# Shaping a minibinder against a YCII-related protein

The target is a YCII-related domain-containing protein from Mycobacteriaceae.

Target sequence: MFLFRLIPPRADFAQTMTDIEQHTMHLHMTYWQELLAAGRVVVYGPVADPEGVWGLGVLRAADRAEALAIAEDDPSVRAGVNTFEVLEIMGGTTG

Starting binder sequence: SITQILIELIDVATEMERFVRYEVKDEGNKKEMREVIRMMFSVLKEGASKEKIKEIIKAYEEAMKGLDPETKKEFKKLFKRAMKAIEKLLKAQ

Predicted structure:
Amino acid sequence: MFLFRLIPPRADFAQTMTDIEQHTMHLHMTYWQELLAAGRVVVYGPVADPEGVWGLGVLRAADRAEALAIAEDDPSVRAGVNTFEVLEIMGGTTG
Amino acid sequence: SITQILIELIDVATEMERFVRYEVKDEGNKKEMREVIRMMFSVLKEGASKEKIKEIIKAYEEAMKGLDPETKKEFKKLFKRAMKAIEKLLKAQ
């Protein structure tokens, strides 16, 4: 399993989105809903970090290359609104 | 407005990406079609130019060569919609 972290362009992104950013994030949410429905995602959602809200996803992928391909296809990443990181969850267990 | 044009380009580029992801089987065809889509996303970041339009059309024509008629028809519809948005952006910027 892989940790996906969606990194916003600024700390107050969730409160200050432009129209383009807001529309892009709707497409981003649709993409993650499709991944969830396809069984590719354990959990995804915004994280209430005091330093600024960011996006969490836990991916079921065969390897890091597949996890990166999923991350790079995110509309918010493709449009250049957000960046991301992908980290392997060593010995991850699901409920 | 320029905002509305950019939103339309994001929409259609995202639809093109979904089409390639779910409806195209051949990995070589996917790769060439994704190159066209990548160039459209670069317009969002860098703006439109006559030079970018020529490069996109050239990449599109190359990608079309390997496609079956039904896939050509669907990708062409999306491409035309994307190019309409890019041409509007070129005029508005």

All structures here are predicted, and every outcome is computed from the modelled interface rather than measured.

## The charged contacts and the outlying helix 4

What happens when the binder takes R18D in helix 1 and R34V in helix 2?

Prediction: Predicted affinity falls sharply against the starting design, which is the first baseline. Binder Arg18 forms a salt bridge with target Glu34, and binder Arg34 grazes target Asp73, but the candidate has no reliable placement. Aspartate would probably repel Glu34, although this pair alone cannot separate the two mutations.

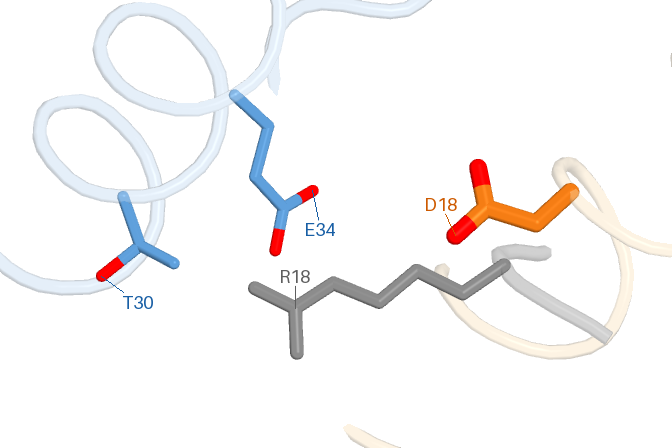
R18D beside target Thr30 and Glu34, with the old side chain gray, the new one orange and target residues blue. Dashes in these pictures mark polar contacts in a single prediction; the text follows the consensus of the predictions, so the two can differ.

What does E70A do in the binder's helix 4?

Prediction: Predicted affinity holds about level, and the baseline stays. Neither glutamate nor alanine keeps a contact with the target, which may explain the indifference. Elsewhere, binder Arg21 settles against target Asp73, while binder Ile7 leaves target Ile20.

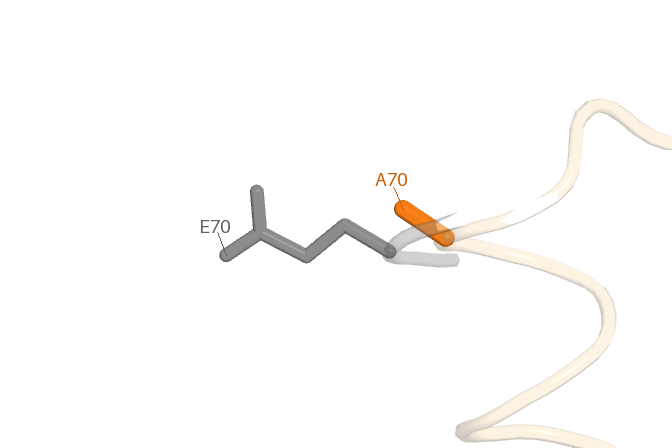
E70A, with no target residue near enough to draw.

## The contact face of helices 1 and 2

How does F41M in helix 2 fare?

Prediction: Predicted affinity falls. Methionine lies against target Arg78 and Ala79 just as phenylalanine does, but its flexible chain may fill the site less well than a flat ring. Contacts also shift elsewhere, including the loss of the salt bridge from binder Glu17 to target Arg78 and a new one from binder Arg21 to target Glu34.

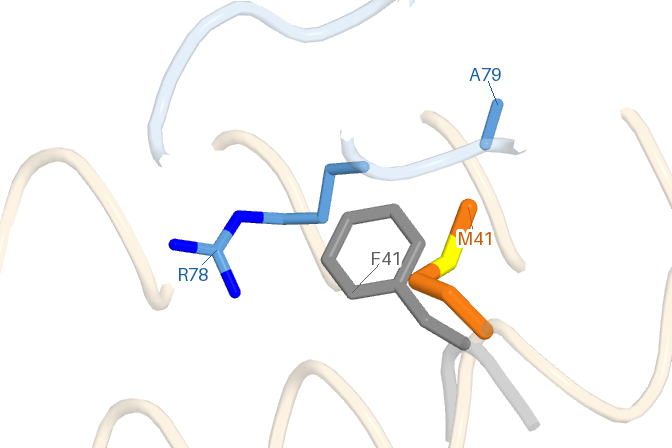
F41M with target Arg78 and Ala79.

What follows from I7T in helix 1 together with L44F in helix 2?

Prediction: There is a large fall in predicted affinity. In the baseline, binder Ile7 rests against target Ile20 and His23, and binder Leu44 against target Ala79. The candidate finds no dependable position. Threonine offers less nonpolar surface and phenylalanine may crowd Ala79, so either could be responsible.

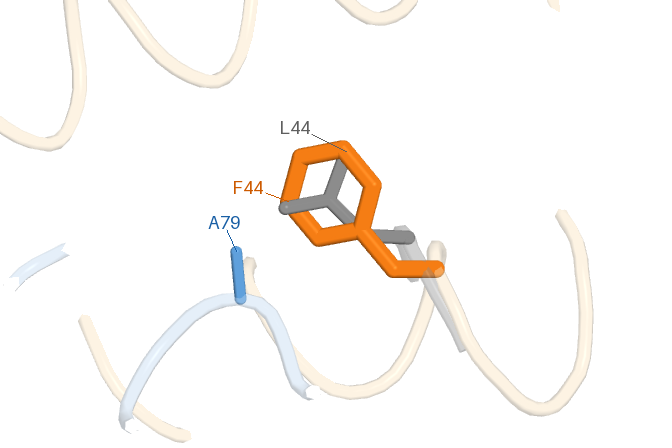
L44F near target Ala79, with the candidate overlaid on the baseline pose.

What if D11S in helix 1 is paired with R34N?

Prediction: Predicted affinity falls steeply. Binder Asp11 lies against target His23 and hydrogen bonds to it, a reach that the shorter serine may lack. Asparagine meanwhile removes a positive charge near target Asp73. The candidate's placement is too uncertain to test either explanation.

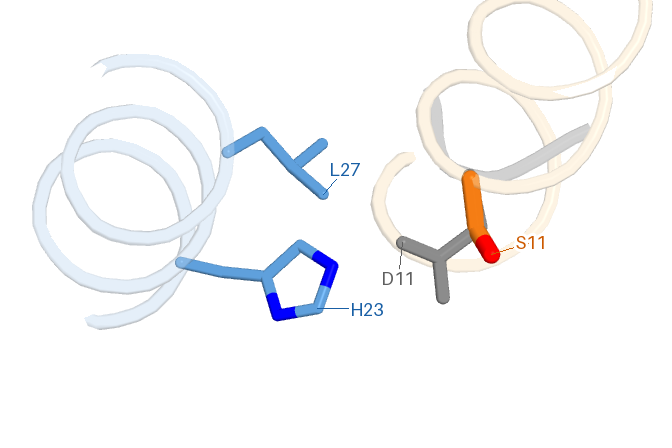
D11S superimposed on the baseline pose, with target His23 and Leu27.

What does R34V do on its own?

Prediction: Predicted affinity falls, and no convincing bound arrangement emerges. Binder Arg34 only brushes target Asp73, yet its charge, or its greater liking for helices than valine has, seems to matter. The fall is larger when R18D is included, suggesting that mutation does harm of its own.

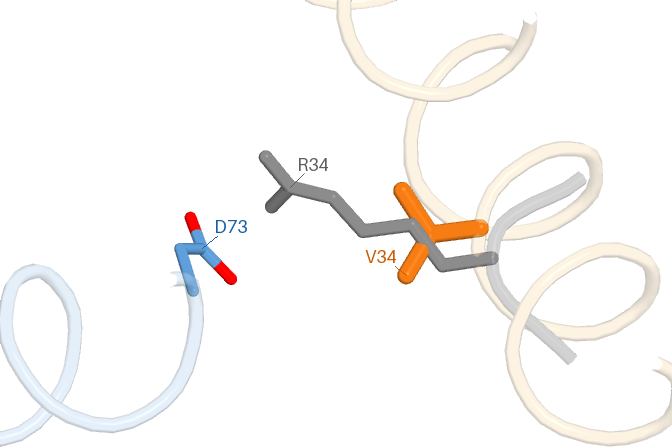
R34V next to target Asp73.

How does the binder respond to R18N with R38K, the latter in helix 2?

Prediction: Predicted affinity falls a long way. Neutral asparagine cannot reproduce the salt bridge from binder Arg18 to target Glu34, whereas lysine keeps the charge of binder Arg38, which skims target Arg78. The missing bridge is a plausible cause, but neither mutation is isolated and the new contacts cannot be read reliably.

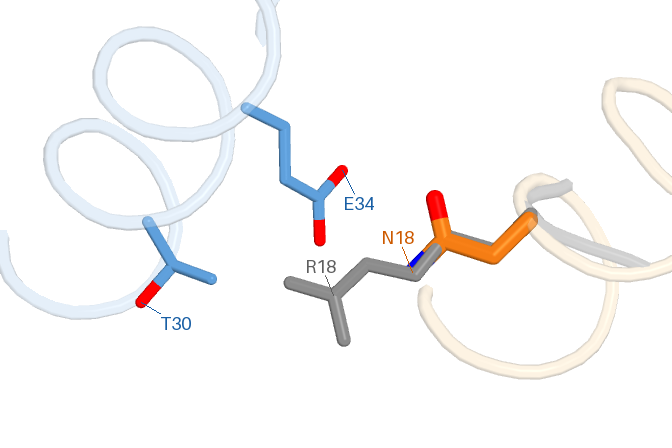
R18N laid over the baseline pose, beside target Thr30 and Glu34.

What comes of combining R21V in helix 1 with F41R?

Prediction: The fall in predicted affinity is large, and the candidate lacks a trustworthy position. Binder Arg21 leans on target Tyr31 and pairs with target Asp73, and valine has neither its reach nor its charge. F41R also puts a positive charge where the ring met target Arg78, so both mutations may contribute.

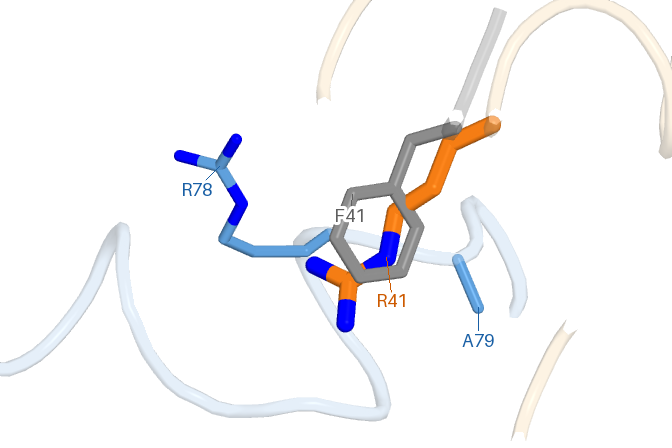
F41R alongside target Arg78 and Ala79.

## Helix 2 beside target Ala79 and Gly80

What is the effect of K45D?

Prediction: Predicted affinity falls heavily. Binder Lys45 makes only glancing contact with target Arg78, Ala79 and Gly80, yet with aspartate the binder cannot be placed with confidence. These light contacts do not explain so large an effect, although aspartate's short reach and poor fit in helices may play a part.

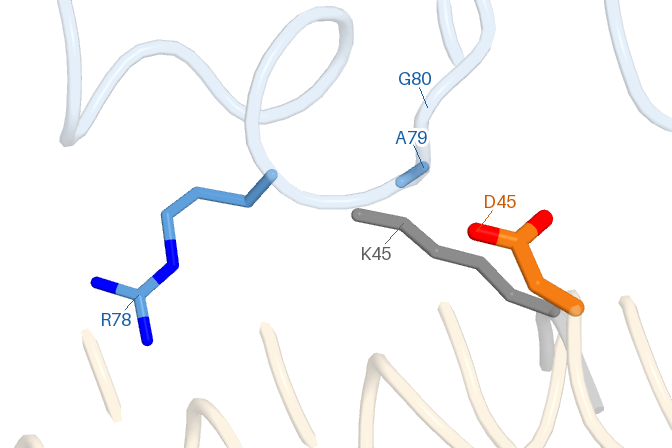
K45D with target Arg78, Ala79 and Gly80.

What is the effect of L44V, one residue away?

Prediction: Predicted affinity rises, and this candidate becomes the baseline. Valine keeps leucine's contact with target Ala79, and binder Lys45 now nestles against Ala79 and the target's loop residue Gly80. The smaller side chain may let this part of the helix sit closer.

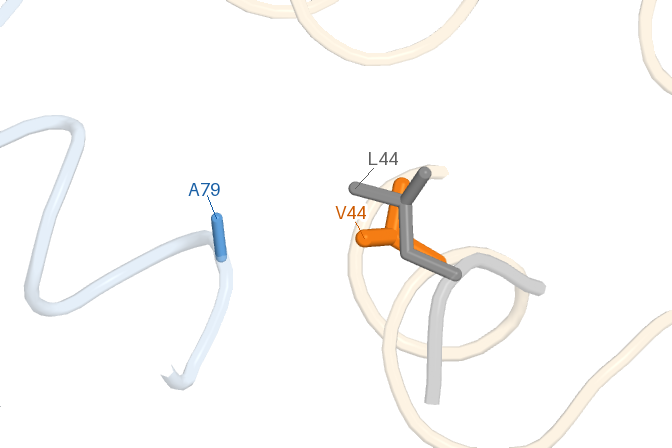
L44V beside target Ala79.

## The surface from target His23 to Asp73

Where do E17T in helix 1 and R81Q in helix 4 lead?

Prediction: Predicted affinity rises, and both mutations join L44V in the baseline. Binder Glu17 forms a salt bridge with target Arg78 but sits close to the like charge of target Asp73. Threonine gives up that bridge and rests against Asp73, while binder Arg21 regains the bridge to Asp73 seen in the starting design. Relief of repulsion is a likely reason. Binder position 81 has no lasting target contact before or after, though a contribution cannot be excluded.

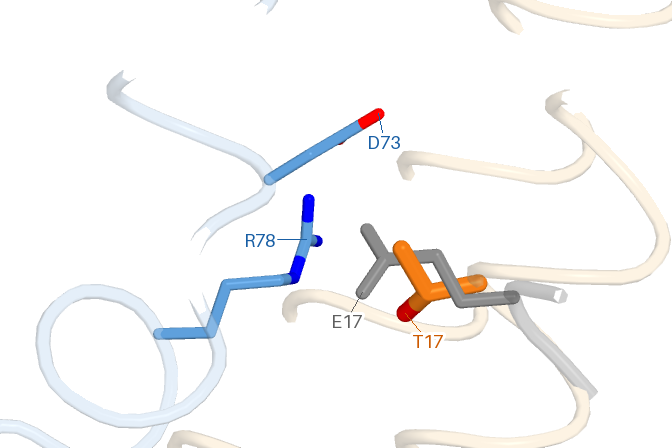
E17T with target Asp73 and Arg78.

How do T14V and T17R act together in helix 1?

Prediction: Predicted affinity falls sharply. Binder Thr14 touches target Leu27 and Pro75, whereas valine keeps only Pro75. The new binder Arg17 reaches target Tyr31 and forms a salt bridge with target Asp73, which looks attractive, but it may crowd a site that binder Arg21 already serves. The cost cannot be assigned to either mutation alone.

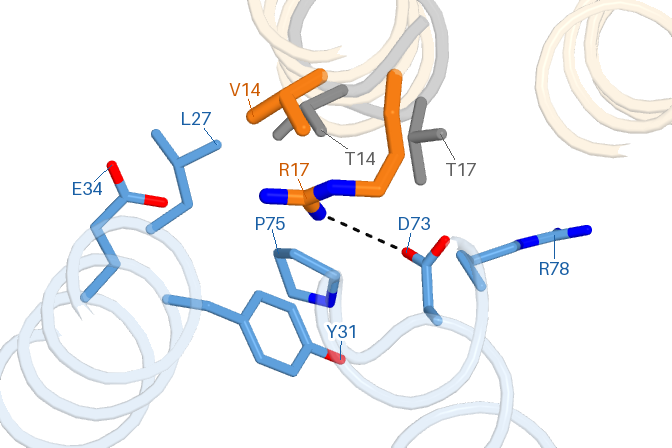
T17R and T14V among target Leu27, Tyr31, Glu34, Asp73, Pro75 and Arg78.

What about the helix 1 neighbours I10L and D11H?

Prediction: The result is a fall in predicted affinity. Leucine fits against target Thr24 and Leu27, which binder Ile10 only grazes. Histidine, however, holds no steady contact, so the hydrogen bond from binder Asp11 to target His23 disappears. That loss may outweigh the added nonpolar contact.

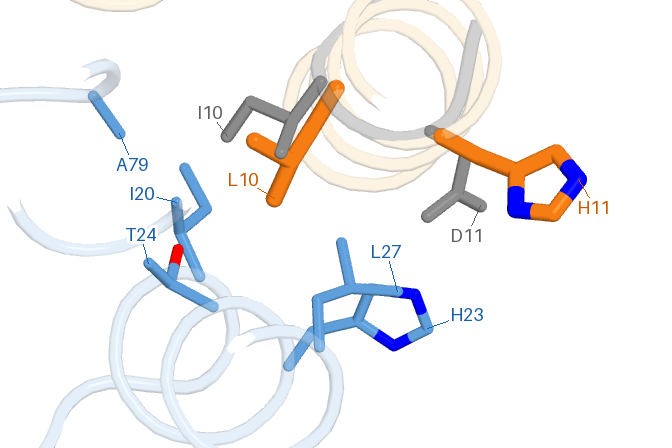
I10L and D11H with target Ile20, His23, Thr24, Leu27 and Ala79.

What changes with R34Y in helix 2?

Prediction: Predicted affinity falls. In the current baseline, binder Arg34 makes a salt bridge with target Asp73. Tyrosine instead lies against target Arg78, and binder Thr17 also shifts from Asp73 to Arg78. Along with R34V, this suggests that the position benefits from a positive charge.

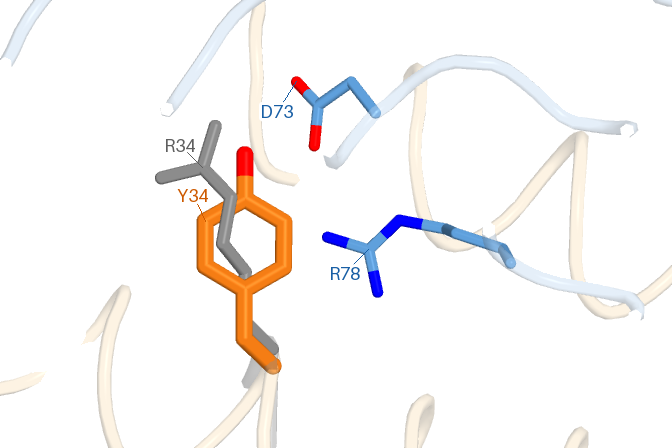
R34Y near target Asp73 and Arg78.

## Positions on and around the helix 1 face

What do A13G in helix 1 and K31A in helix 2 bring?

Prediction: Predicted affinity rises, and both are carried into the baseline. Neither position holds a target contact before or after. New contacts appear elsewhere, with binder Ile10 meeting target Ala79, binder Arg21 meeting target Ile70, and binder Ile37 meeting target Arg78. The helices may settle a little differently, but the contacts do not reveal which mutation is responsible.

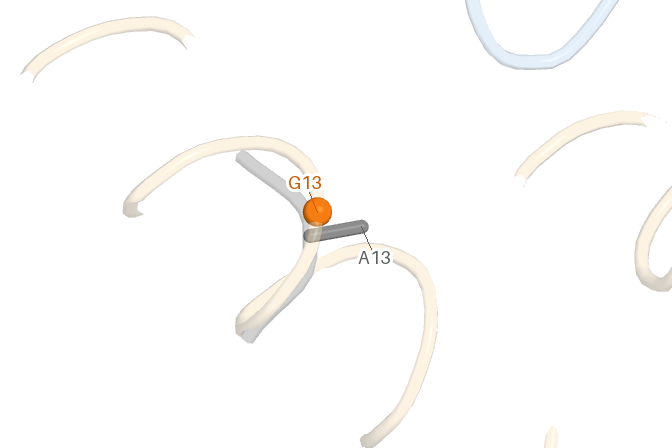
A13G, with no target residue within drawing distance.

How does a candidate with D11L and R18H compare?

Prediction: Its predicted affinity falls far below the baseline's. Leucine gives up the hydrogen bond to target His23 and merely brushes target Leu27, while histidine keeps only a faint contact with target Glu34 in place of a salt bridge. Binder Arg21 also loses its hydrogen bond to target Tyr31. The combined loss of polar anchors probably explains the fall.

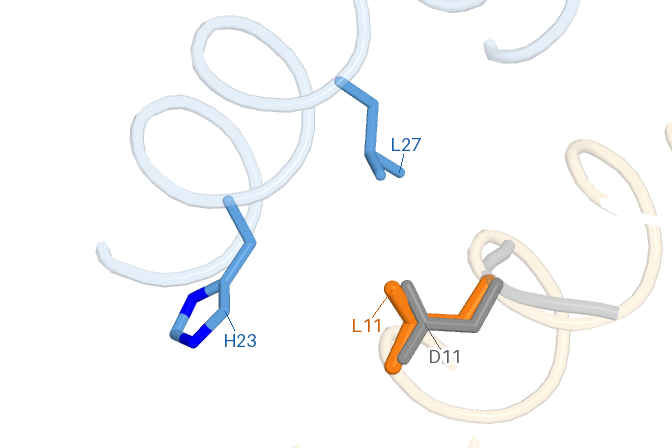
D11L beside target His23 and Leu27.

## The interface as a whole

The best design overall carries A13G, E17T, K31A, L44V and R81Q. Its predicted affinity is far above that of the start, and its interface is modelled with confidence.

Final binder sequence: SITQILIELIDVGTEMTRFVRYEVKDEGNKAEMREVIRMMFSVVKEGASKEKIKEIIKAYEEAMKGLDPETKKEFKKLFKQAMKAIEKLLKAQ

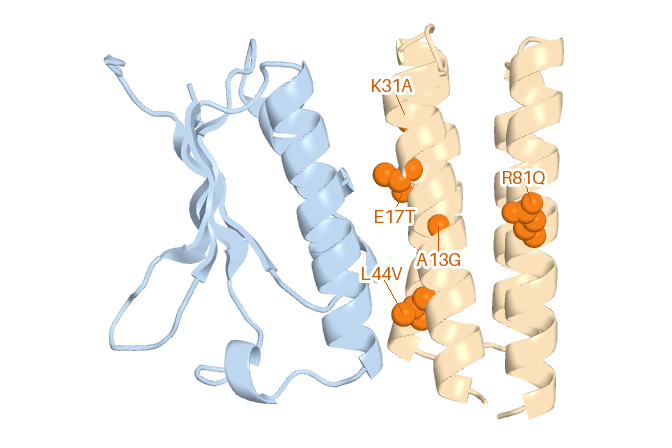
The whole final complex, with the target pale blue, the binder pale orange and side chains that differ from the start as orange spheres.

What does this target want from a binder?

The predictions favor a helix 1 that combines close packing with polar anchors. Binder Thr3 and Leu6 cover target Ile20, binder Ile7 meets target His23, and binder Thr14 spans target Leu27 and Pro75. They favor keeping aspartate at binder position 11 for target His23 and arginine at 18 for target Glu34. Binder Arg21 bridges to target Asp73 and hydrogen bonds to target Tyr31 and the backbone of target Ala69. The evidence for these anchors comes from paired mutations.

Around target Asp73, the favored binder has a small neutral residue at 17 and arginine at 34. Against the target stretch from Arg78 to Gly80, it presents nonpolar Ile10 and Ile37, an aromatic ring at 41 and a long lysine at 45. Compact valine is favored at 44, although it is not among the final design's steady contacts.

The predictions argue against stripping the binder's arginines that face target Glu34 and Asp73, giving up the hydrogen bond to target His23, trading binder Phe41 for methionine, or placing aspartate at binder position 45. Even a lightly touching residue can be costly to replace, and an extra salt bridge does not guarantee higher predicted affinity.